# Minibinder designs against a DUF3892 domain-containing protein

The target is a DUF3892 domain-containing protein from Gammaproteobacteria.

Target sequence: MADFYISGIRRDNAGQHIQYVKIIKAGNGGKDASINSRQFVAELINAGKTSFQTITYVNDKWVYGAMVHVIDGIYLTTDPNDTKRDNLGNLPTF

Starting binder: SENYEGLSLEEMQKKMLKTIRHGLKRGKSDKEILDIAMARIPPKNAKLYKEEFKHLLPFAKEERQ

In silico complex, binder last:
Amino acid sequence: MADFYISGIRRDNAGQHIQYVKIIKAGNGGKDASINSRQFVAELINAGKTSFQTITYVNDKWVYGAMVHVIDGIYLTTDPNDTKRDNLGNLPTF
Amino acid sequence: SENYEGLSLEEMQKKMLKTIRHGLKRGKSDKEILDIAMARIPPKNAKLYKEEFKHLLPFAKEERQ
């Protein structure tokens, strides 16, 4: 169980890097989502006191995904080998 | 965790974006909006939230277009 859940991404105009993420509390139906920069999330993870996990809404249920890690200081990934930048799986875009 | 008394980081973030959206609607300057948004942020997290403001302000401006 993580401190926060990421339910969506927005990439930059070139479609390369995640620029913003959508964060929600599980069980709230997504209505209380906040918008956070990738840098904000990376800073919290790097400080070592805040955890993030992906979450998806499938068939009217929230499904927990993978724990989020930081690579190269500022990029987010769920890749277990920490080899792919900006890869949070198949989260919806917003 | 270093959550602030009575507010989570998520709650403070939501308040910051709400403040930005409201200030833009009211025609406030970027500096006025920053000052309002930062007024309730404890000093130990000021650096974190000042940086986040730089990212959220353009986001909210894009929403208005």

All structures and outcomes here are computed predictions, not experimental measurements.

1. The H55W variant's predicted engagement with the target fades sharply relative to the starting design. In the binder's third helix, H55 rests against target S37 and Q39 and hydrogen-bonds through its backbone to target Y20. Tryptophan leaves the binder without a reliable pose, perhaps because its double ring is too large for this polar spot.

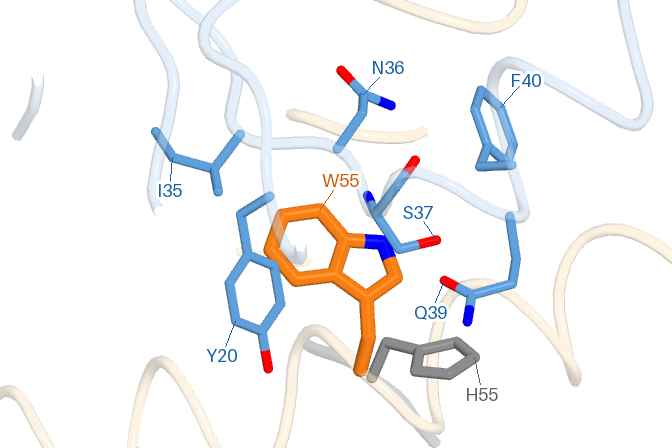
H55W overlaid on the earlier pose near target Y20, S37 and Q39, with the old side chain gray, the new one orange and target residues blue. Dashes in these pictures mark polar contacts in a single prediction; some don't hold up in repeat predictions, and the text doesn't count them.

2. Here's what H55Y does to this binder: it lowers predicted affinity. The drop is smaller than with tryptophan, though the binder again cannot be placed with confidence. Both replacements are bulkier than histidine, suggesting that the space beside target S37 and Q39 suits a compact polar ring.

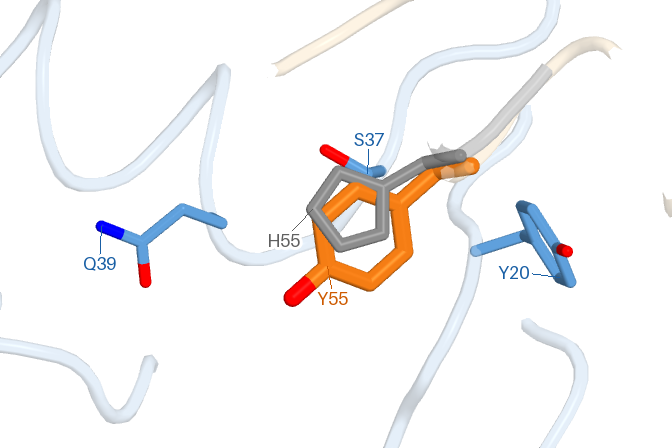
H55Y beside target Y20, S37 and Q39.

3. Computed binding strength for the E62D variant seems far lower than for the current lead, still the starting design. Binder E62, in helix 3, only grazes target R10, and the variant has no dependable pose. Aspartate keeps the charge but is one carbon shorter, so it may fall short of the arginine, although such a faint contact hardly explains so large a loss.

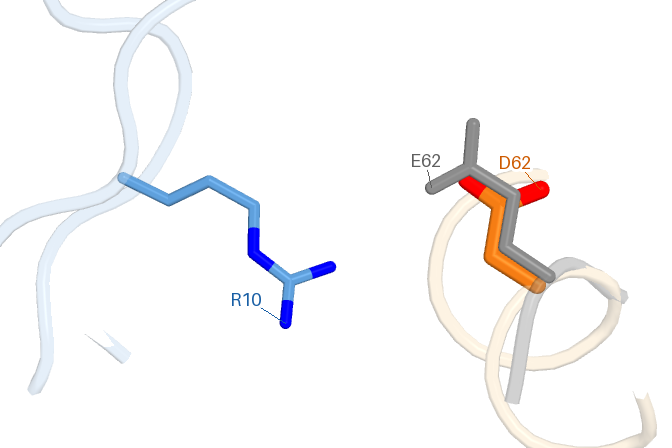
E62D overlaid on the earlier pose, with target R10.

4. The binder bearing L9S+F59S is predicted to engage the target much less tightly than the current lead does. Binder L9, in helix 1, lies against target F4 and L44, while F59, in helix 3, nestles among target R10, Y20, I35 and F94. With two small polar serines, no convincing complex forms in the model. Lost hydrophobic packing is the likely cause, but the mutations' shares cannot be separated.

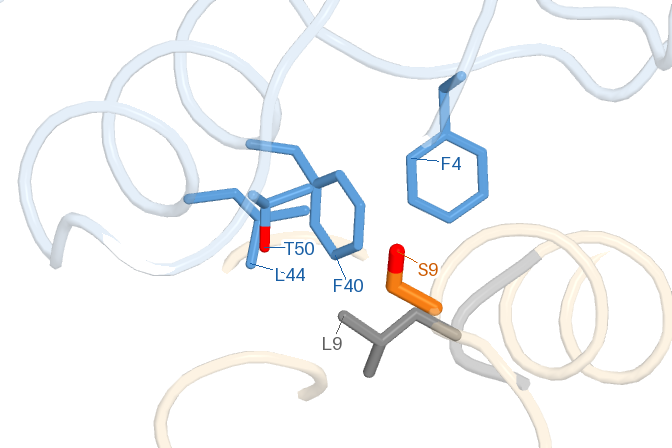
L9S overlaid on the earlier pose, with target F4, F40, L44 and T50.

5. In this binder, F59V greatly reduces modelled binding. The pose becomes uncertain even though the position stays hydrophobic. Short, branched valine probably cannot span target R10, Y20, I35 and F94 as the phenyl ring does.

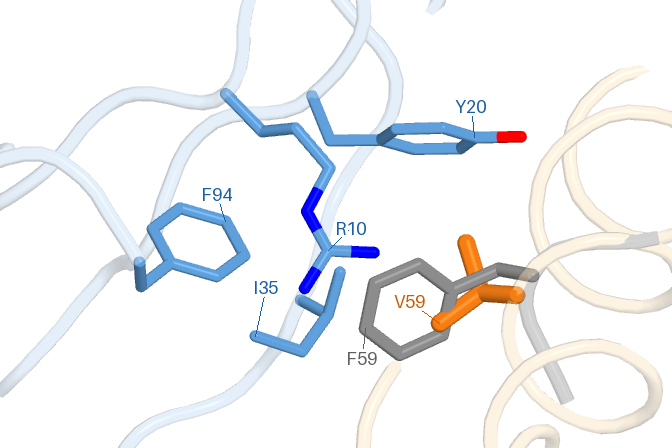
F59V overlaid on the earlier pose, with target R10, Y20, I35 and F94.

6. The E10I variant's engagement with the target is predicted to intensify markedly. In helix 1, binder E10 leans on target K25, whereas isoleucine settles against target F4, F40 and L44, and binder L7 also picks up target F4. Covering this hydrophobic patch with a nonpolar side chain plausibly outweighs losing a glutamate beside a lysine. This design becomes the current lead.

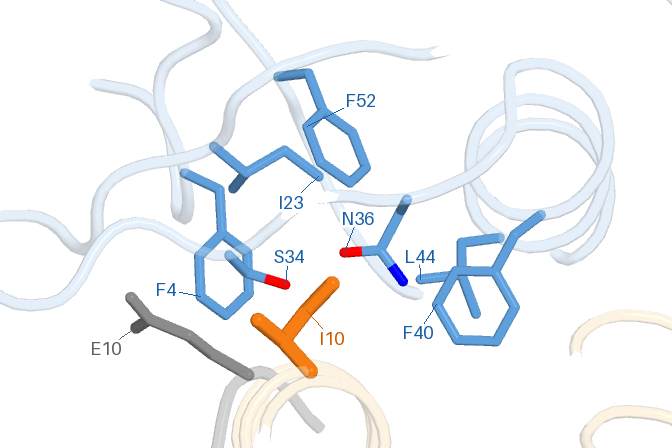
E10I among target F4, I23, F40, L44 and F52.

7. What E52W does to this binder is lower its predicted affinity steeply. Binder E52, in helix 3, hydrogen-bonds to target N36 and to both the side chain and backbone of S37, while lying against S37 and F40. Tryptophan yields no trustworthy pose, presumably because the bulky indole cannot accept hydrogen bonds as the carboxylate does.

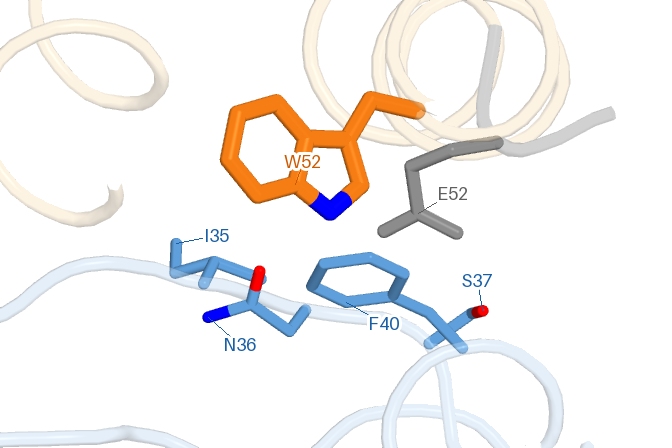
E52W beside target I35, N36, S37 and F40.

8. Predicted binding strength for E52Q+F59Y is far lower than for the current lead. Binder Q52 keeps hydrogen bonds to target N36 and S37 but loses the one to the S37 backbone. Y59 touches the same target residues as phenylalanine did, and binder I10 slips off target L44. The missing bond or a poorly accommodated tyrosine hydroxyl could be responsible; this design cannot distinguish them.

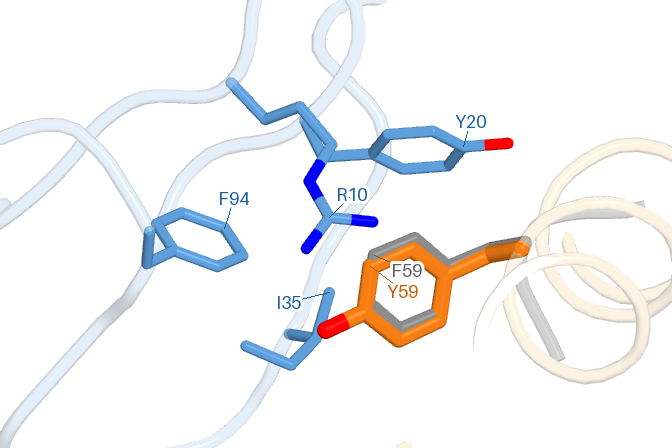
F59Y among target R10, Y20, I35 and F94.

9. The binder bearing G6I is expected to engage the target about as tightly as the current lead does. Binder G6, in a loop, only brushes target F4 and T50. Isoleucine rests on target F4 and K49, and binder E2 gains a salt bridge to that lysine, but binder I10 loses target L44. The gains and the loss may cancel, and the mutation is not kept.

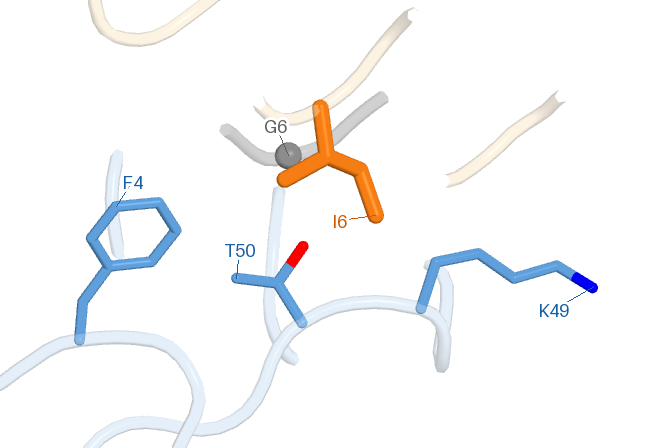
G6I beside target F4, K49 and T50.

10. In this binder, E5R+Y49M boosts predicted binding. In the binder's loop, E5 forms a salt bridge with target K49, which the like-charged arginine scarcely contacts. In helix 3, binder Y49 has no consistent partner in the current lead, whereas methionine lies against target F40. A flexible nonpolar chain on that ring may more than repay the lost salt bridge, but neither mutation is tested alone. Both are carried forward.

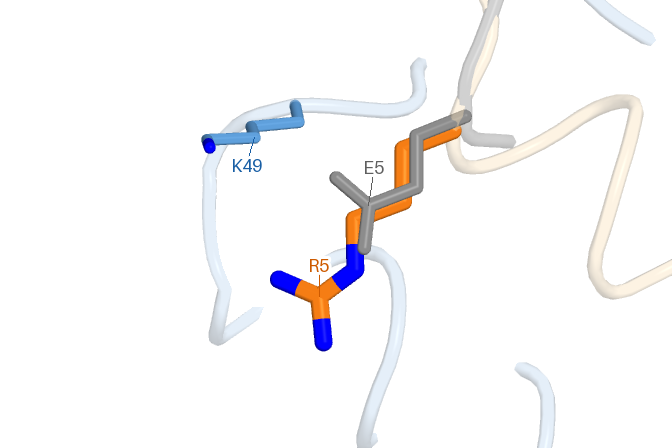
E5R beside target K49.

11. The E52T variant's computed engagement with the target fades badly. Binder E52 hydrogen-bonds to the side chain and backbone of target S37 and touches F40; with threonine, the binder's placement is unreliable. Threonine is polar, but uncharged and probably too short to make those bonds.

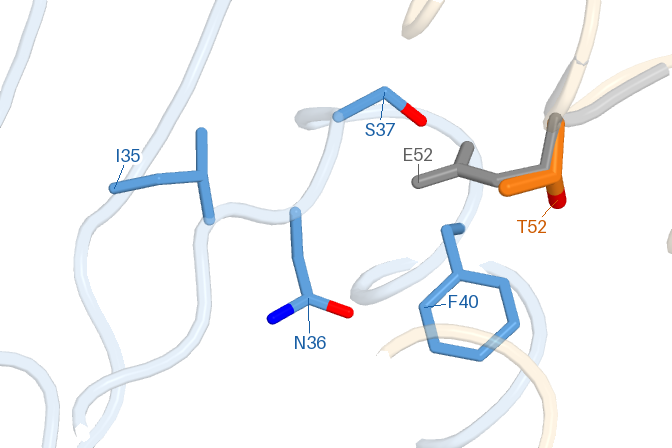
E52T beside target I35, N36, S37 and F40.

12. Here's what G6E does in the model: it lowers affinity. Where the loop glycine skims target F4 and T50, glutamate contacts target K49 and T50 and hydrogen-bonds to the latter. However, binder L9 loses target L44, so the new polar contact may come at the expense of more valuable hydrophobic packing.

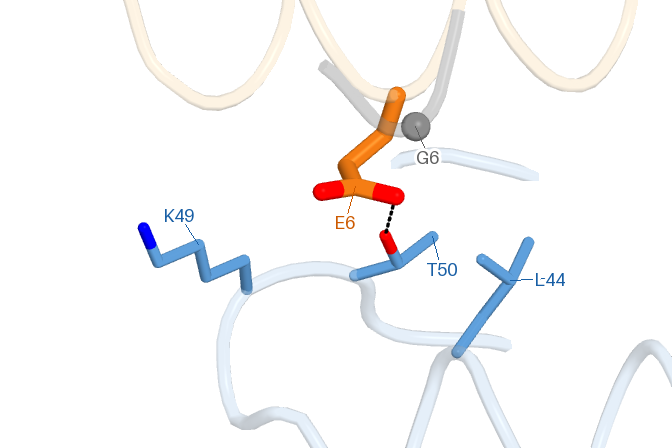
G6E beside target L44, K49 and T50.

13. Modelled binding strength for the G6V variant seems lower than for the current lead. Valine sits against target F4, L44 and T50, binder E2 reaches target K49, and binder N3 hydrogen-bonds to target D3. Meanwhile, binder L9 and I10 both lose target L44, and binder Q13 loses target F40. Each replacement for G6 costs helix 1 some contact with L44, suggesting that a side chain here disturbs how the helix sits.

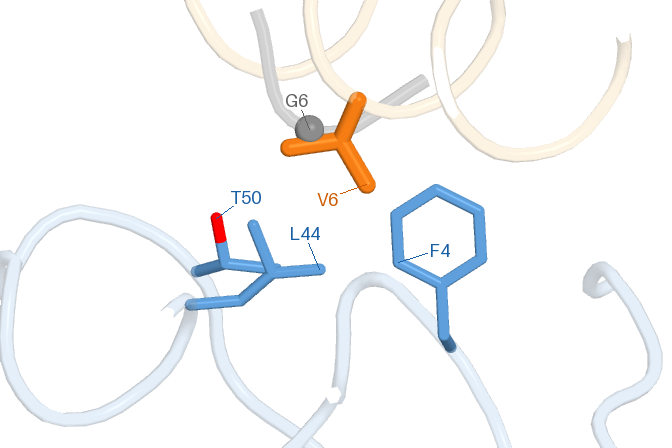
G6V beside target F4, L44 and T50.

14. The binder bearing Q13S is predicted to engage the target much more tightly than the current lead does. Binder Q13, in helix 1, hydrogen-bonds to the backbone of target I35 and lies against N36 and F40. Serine bonds to N36 instead and still touches F40, while binder E52 regains its own hydrogen bond to N36. The smaller side chain may let both helices close around that asparagine. This design becomes the current lead.

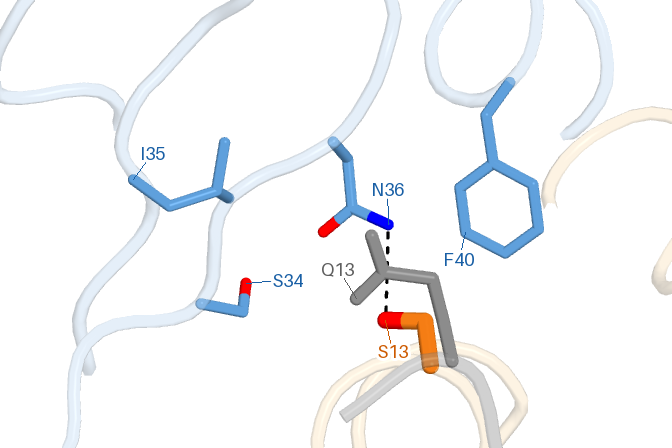
Q13S beside target S34, I35, N36 and F40.

15. In this binder, E52Q reduces predicted binding. Glutamine retains hydrogen bonds to target N36 and S37 and contact with F40, but the bond to the S37 backbone goes, and binder I10 loses target F40. A neutral amide seems an incomplete substitute for the carboxylate's two acceptor oxygens. E52Q may therefore have contributed to the loss in design 8, though the background differs.

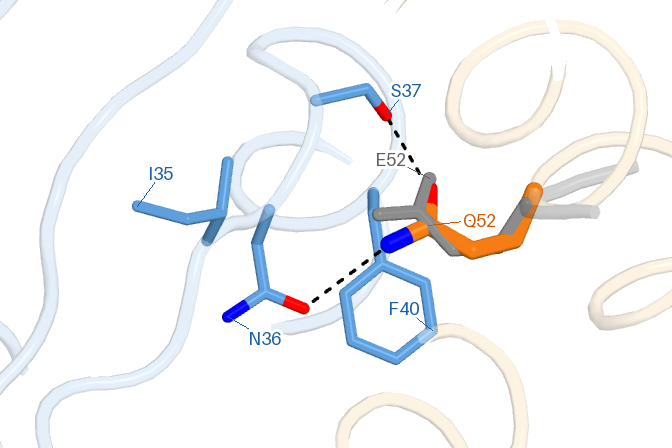
E52Q beside target I35, N36, S37 and F40.

16. The E52N variant's predicted engagement with the target fades. Asparagine still touches target F40 but makes none of glutamate's hydrogen bonds to target N36 and S37. Taken with the other replacements here, this suggests that both reach and charge matter, and the binder keeps E52.

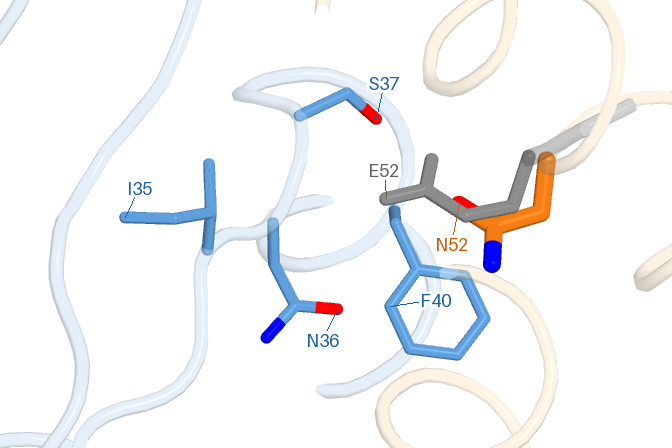
E52N beside target I35, N36, S37 and F40.

The best overall is design 14, carrying E5R+E10I+Q13S+Y49M. It is predicted to bind far better than the start, and its interface is modelled with confidence.

Final binder: SENYRGLSLIEMSKKMLKTIRHGLKRGKSDKEILDIAMARIPPKNAKLMKEEFKHLLPFAKEERQ

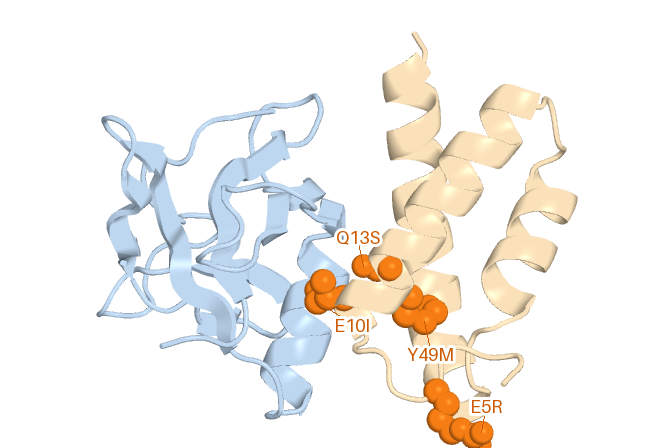
The whole final complex, with the target pale blue, the binder pale orange and side chains that differ from the start as orange spheres.

The predictions favor a binder that covers the target's hydrophobic patch around F4, F40 and L44 with nonpolar side chains. Binder I10 has the clearest support, with L9, L48 and M49 alongside it. Next to that patch, target N36 and S37 are best served by a small hydrogen-bonding serine at binder position 13 and a glutamate at 52.

Further along helix 3, the models prefer compact histidine at 55, phenylalanine at 59 among target R10, Y20, I35 and F94, and glutamate at 62, which forms a salt bridge with target R10 in the final complex. Binder K14 pairs with target D32 and binder L17 rests on target I35, though neither is varied here.

The changes to avoid are larger rings at binder position 55, smaller side chains at 59 or 62, replacement of E52, and loop contacts at position 6 that come at the cost of helix 1 packing against target L44.